A binder for this site on 60S ribosomal protein L31 from Sordariomycetes faces mixed chemistry: oily side chains lie among charged groups and exposed backbone, and any polar group it buries needs a partner to replace water. All structures and outcomes here are computed, not measured, and real binding may differ.

Target sequence: MSSKAKQPAGKTQRSAIADVVAREYTIHLHKRLHGVTFKKRAPKAIKEIKAFATLSMGTTDVRVDPQLNKKIWEQGVKGVPYRLRIRISRRRNDEEGAKEKLYSYVQAVNVKNPKGLPTVVVEE

Starting minibinder, 63 residues: SEELMDEIKEWMEVFKDFMEQLMEDMKRALEEGNPEEAMEEMKEAMERTEIFMKVILEKLLEQ

Co-folded model of the target and the binder:
């Protein structure tokens, strides 16, 4: 039987400004935080996540889900997770005067082992 | 300027990690016998490189 790889059809489509898409990525935070003082680890992790989302979706307006933000900040004692599975969603920005018509929203995805997981397109 | 260079360095590291993930996806596609998906990953890498260069250029021009 043929491959079942038909699912990620929208992975590279960037043709319309109104495109709403979501993708899951594994982001590697440990190397970014090596040598960073304890007090600066959570803000640095959020900054890295936002930069990753900009590269992924092409938007400068990146918003982090409060639960993801809480997860990053609550890990202060044990440090930010080594690898983190996230979902980045590009959505329409309906605000008047917005510089861009799209923004990115980032959420944590709870998985047992984020290592080695491929980038996938997901439906919301 | 020193803060600018630090910010550029951080963006370069994020770009490197992004490209590493794309390369892993490409490798997986080839191992699964799907060279068309591997070529799509390569095209994605080129597009993301363009986005990265625009971000870096914009930061340099803000000075």

## Candidate 1

Does N34Y make this binder stickier in the prediction?

Result: No, less sticky. The binder's N34 sits in a loop without lasting target contact, so contacts do not explain why tyrosine leaves the binder's placement uncertain.

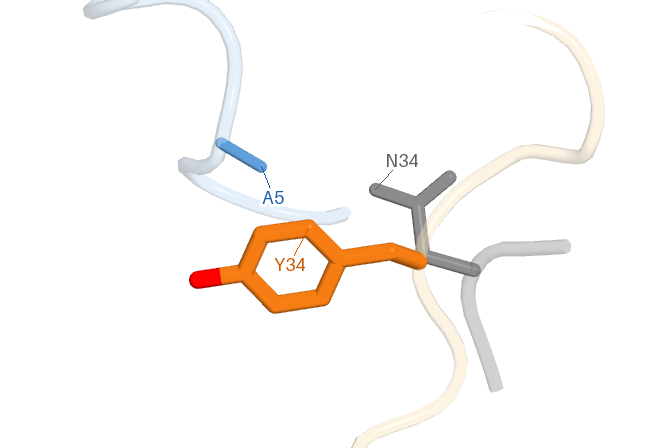
N34Y overlaid on the earlier pose near target A5, with the old side chain gray, the new one orange and target residues blue. Throughout, dashed lines are the polar contacts of just the one model drawn; some don't hold up in repeat predictions, and the text doesn't count them.

## Candidate 2

Which direction does predicted affinity move with N34T+E41K+E44I+E47I?

Result: Downward. The binder's second helix loses three acids, including E41, which forms a salt bridge with target K11. Less negative charge may suit this basic neighbourhood poorly, but no reliable complex emerges. The starting design stays.

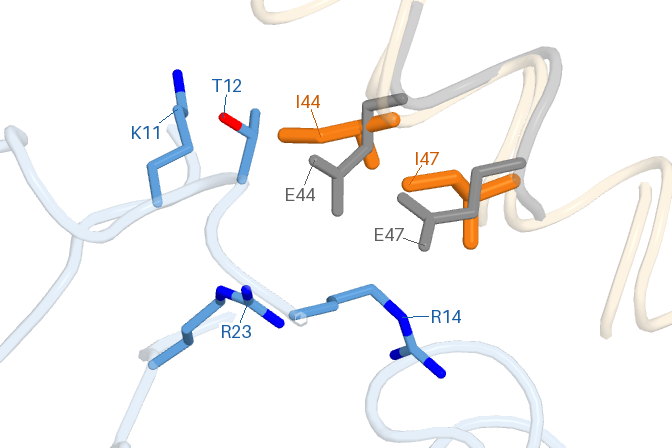
E44I+E47I overlaid on the earlier pose near target K11, R14 and R23.

## Candidate 3

Is E37L+E41Y neutral for predicted binding?

Result: No, it's beneficial. On the binder's second helix, position 41 trades its salt bridge with target K11 for packing against target T119 and a hydrogen bond to its backbone. Binder L37 makes no lasting contact, while E44 now rests against target R23. Both substitutions carry forward.

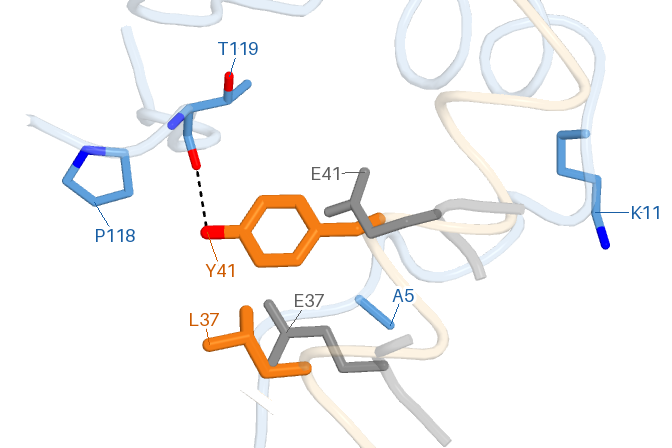
E37L+E41Y with target K11, P118 and T119.

## Candidate 4

Is F18T+I51L expected to make the best design so far stickier?

Result: No, much less sticky. Binder F18, on the first helix, nestles against target Y25, F52, L55 and S56, while binder I51 meets target L55 and G58. Small, polar threonine may cover this patch poorly, but placement is uncertain and neither substitution is tested alone.

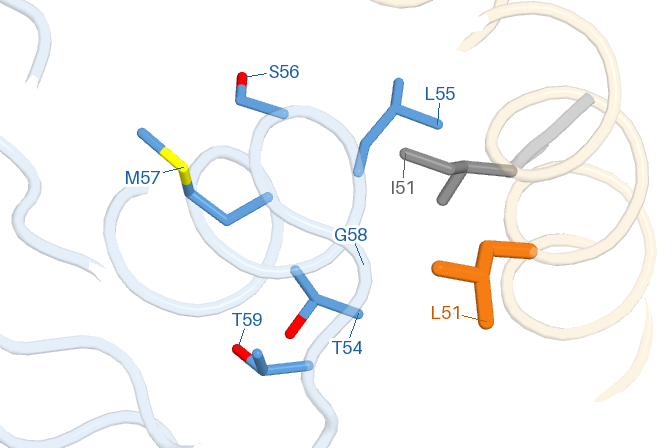
I51L with target L55, S56 and G58.

## Candidate 5

Which way does computed affinity move with F18Y+Q21H?

Result: Sharply downward. Tyrosine brings a hydroxyl to that largely oily patch, and histidine replaces binder Q21, which hydrogen-bonds to target T119 and the T26 backbone. Either could explain why no dependable arrangement emerges.

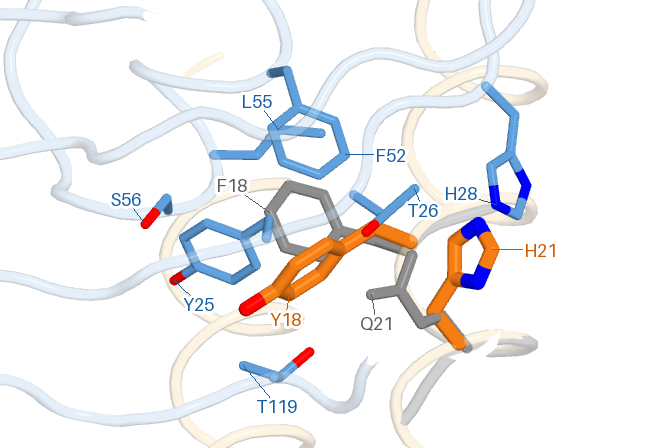
F18Y+Q21H overlaid on the earlier pose near target Y25, T26, F52 and T119.

## Candidate 6

Is Y41F neutral for modelled binding?

Result: No, it's detrimental. Removing just the hydroxyl costs binder position 41 both its hydrogen bond and its packing at target T119, suggesting that the bond holds the ring in place. Binder E13 also loses its salt bridge to target R32.

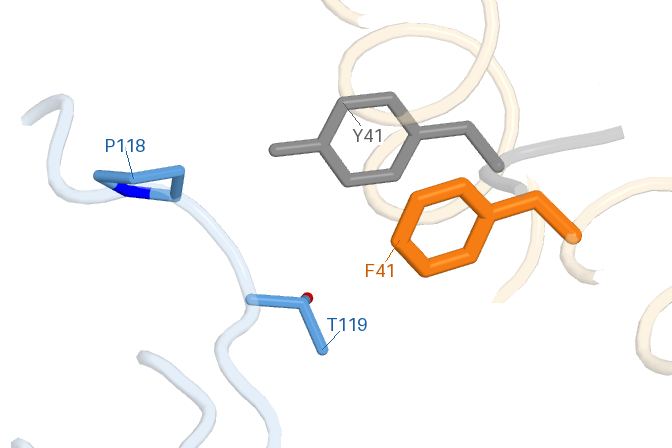
Y41F with target P118 and T119.

## Candidate 7

Does R48E make the modelled binder stickier?

Result: No, far less sticky. Binder R48, on the second helix, lies against target Y25 and hydrogen-bonds to it. Shorter, oppositely charged glutamate probably cannot reproduce this, and the binder has no clear placement.

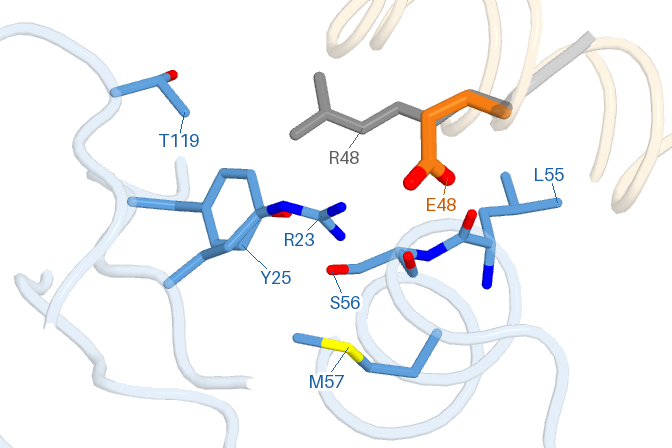
R48E overlaid on the earlier pose near target R23, Y25 and S56.

## Candidate 8

Which direction does predicted affinity move with E44Y?

Result: Strongly upward. Binder position 44 gives up its salt bridge with target R23 but still lies against it. Tyrosine also reaches target S56, adding packing and hydrogen bonds, including to the backbone, which plausibly outweigh the lost charge pair. E44Y carries forward.

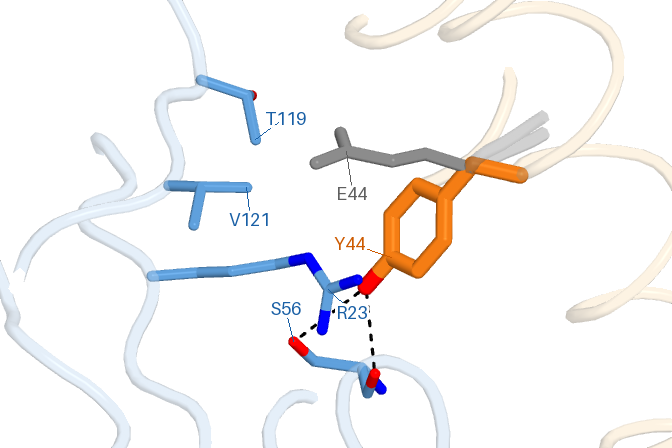
E44Y with target R23 and S56.

## Candidate 9

Is Y44D neutral as far as computed binding goes?

Result: No, it's detrimental. Aspartate restores a salt bridge with target R23 but loses the contacts with target S56, and binder R48 now sits near the like-charged target R23. In this setting, the ring seems worth more than the charge pair.

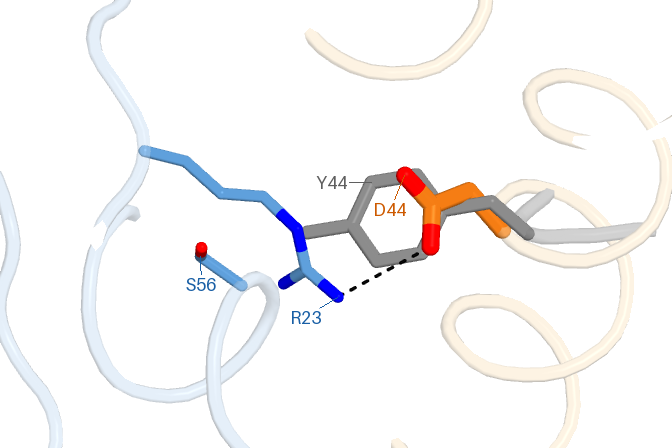
Y44D with target R23 and S56.

## Candidate 10

Is D25Y+R28L predicted to make the binder stickier?

Result: No, much less sticky. Binder D25, on the first helix, hydrogen-bonds to the side chain and backbone of target T119; tyrosine keeps only the packing against target P118. Binder position 28 loses its glancing contact with that loop, and E13 leaves target R32. The lost hydrogen bonds are a plausible cause, though not isolated.

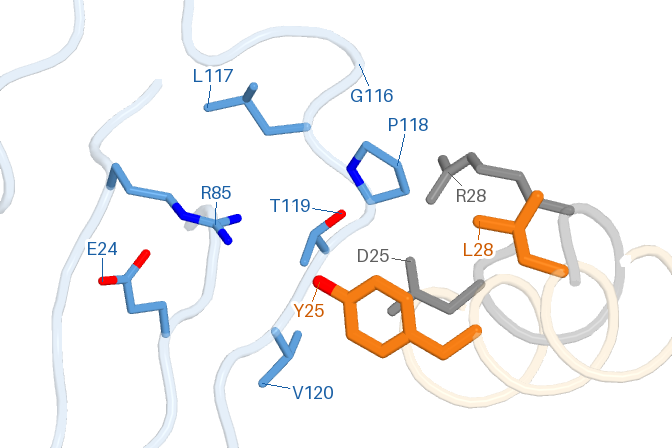
D25Y+R28L with target G116, L117, P118 and T119.

## Candidate 11

Where does expected affinity move with Q21I?

Result: Steeply downward. Binder Q21 hydrogen-bonds to the backbone of target T26, in a strand. Isoleucine's side chain cannot do so, and the complex becomes uncertain, suggesting that this strand needs a polar partner.

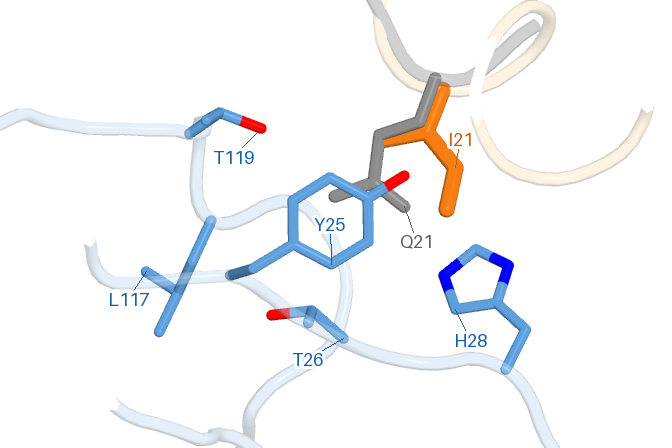
Q21I overlaid on the earlier pose near target Y25, T26 and H28.

## Candidate 12

Is F15W+F18W+Q21I+D25S neutral for predicted binding?

Result: No, it's highly detrimental. Binder F15 and F18 both touch target L55, where tryptophans may crowd, and serine may not replace binder D25's bonds to target T119. No trustworthy placement emerges, and Q21I alone already brings a large predicted loss, so the others cannot be judged.

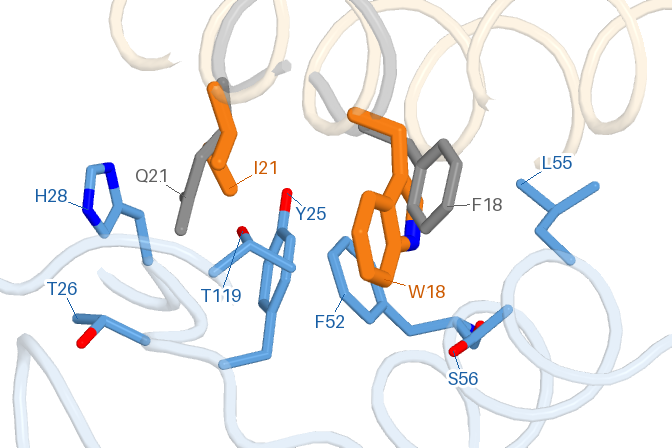
F18W+Q21I overlaid on the earlier pose near target Y25, T26, F52 and L55.

## Candidate 13

Does Y41R+Y44E make the binder stickier in the prediction?

Result: No, far less sticky. Binder R41 only grazes target T119, V120 and V121, without the backbone hydrogen bond. Binder E44 pairs with target R23 but misses target S56. Losing both tyrosines' contacts probably explains the drop.

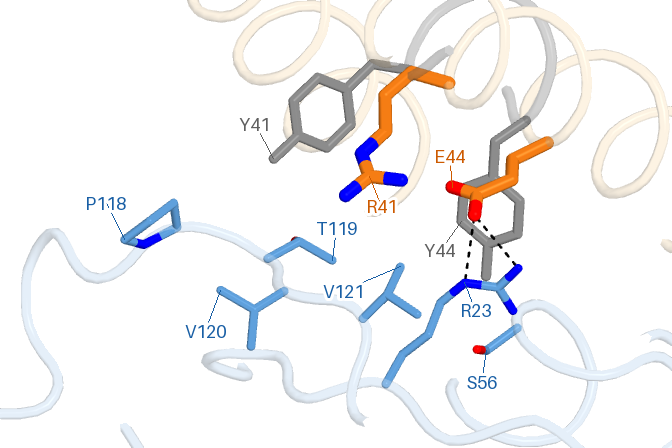
Y41R+Y44E with target R23, S56 and T119.

## Candidate 14

Which direction does modelled affinity move with L22Y?

Result: Upward. Position 22, on the binder's first helix, keeps its packing against target T119 and adds packing and a hydrogen bond with target Y25. The longer, polar-tipped ring seems suited to spanning them. Binder Y44 meanwhile trades some contact with target S56 for a hydrogen bond to target R23. L22Y carries forward.

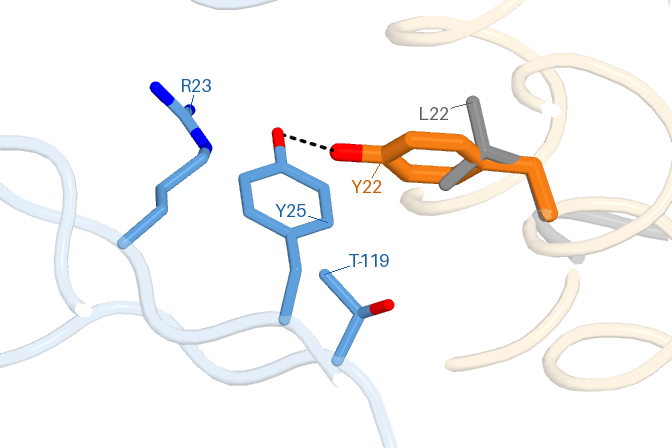
L22Y with target R23, Y25 and T119.

## Candidate 15

Is F18L+R28M+Y44D+R48K neutral for computed binding?

Result: No, it's beneficial. Binder L18 still covers target Y25, F52 and L55, and binder M28 settles against target P118. Binder D44 forms a salt bridge with target R23, perhaps offsetting the nearby positive charge of binder K48, which keeps the backbone hydrogen bond to target S56. Binder Q21 switches from target T26 and T119 to H28.

Y44D alone is unfavourable in an earlier design, so context appears to matter, and no single substitution earns the credit. All four carry forward.

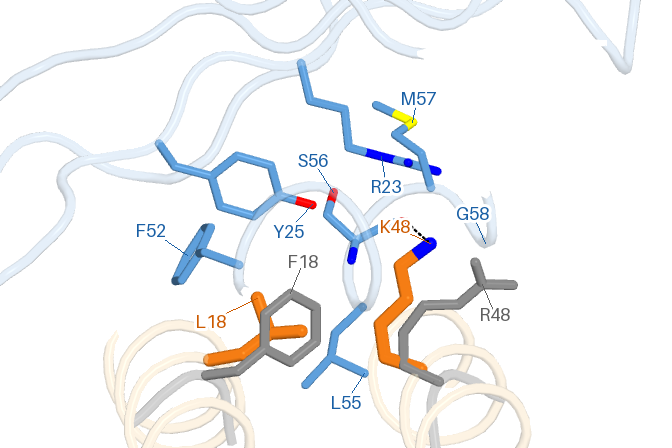
F18L+R48K with target R23, Y25, F52, L55 and S56.

## Candidate 16

Is K16D+D17E+D25Q+K48Y expected to make the binder stickier?

Result: No, much less sticky. Binder K16 has no lasting contact, but D17, D25 and K48 engage target R32, T119 and S56, respectively. Bulkier replacements may upset these polar pairings, though the uncertain placement leaves the cause open.

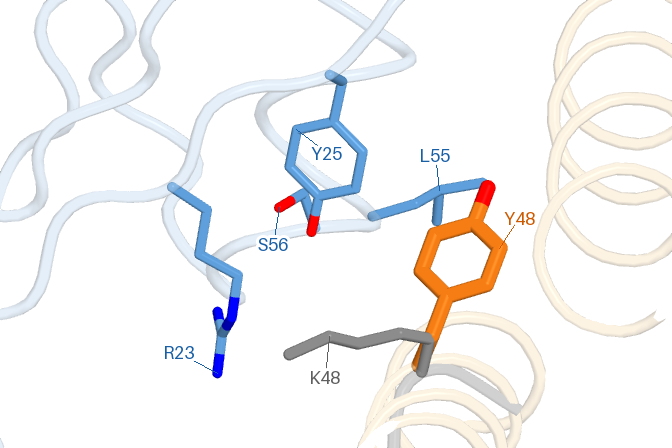
K48Y overlaid on the earlier pose near target R23, Y25, L55 and S56.

## What the target wants

Candidate 15 is the overall best, with far better predicted binding than the start. It carries F18L+L22Y+R28M+E37L+E41Y+E44D+R48K.

Final sequence: SEELMDEIKEWMEVFKDLMEQYMEDMKMALEEGNPELAMEYMKDAMEKTEIFMKVILEKLLEQ

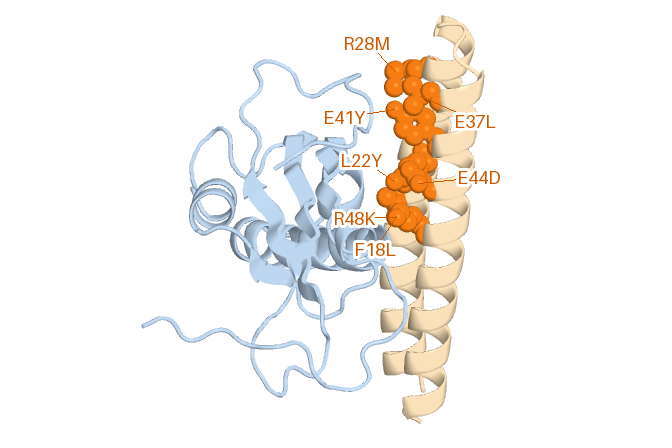
The final complex, target pale blue and binder pale orange, with side chains that differ from the start as orange spheres.

The predictions favor a hydrophobic centre, with binder W11, V14, F15, L18, I51 and F52 gathered around target L55. Binder position 18 accommodates phenylalanine or, alongside other substitutions, leucine. At the rim, binder E10 pairs with target K47, and binder E13 and D17 with target R32, though none is tested alone.

Beside this centre, they favor well-placed hydrogen bonds: on the binder, glutamine at 21, tyrosine at 22 for target Y25, and aspartate at 25 and tyrosine at 41 for target T119. Facing target R23 and S56, they favor a long, basic side chain at binder position 48, with tyrosine at 44 or, in the final combination, aspartate.

They disfavor isoleucine at binder position 21, glutamate at 48, tyrosine at loop position 34 and loss of the hydroxyl at 41. Replacing binder D25, or putting threonine, tyrosine or tryptophan at 18, also fares poorly, although that evidence comes only from combined substitutions.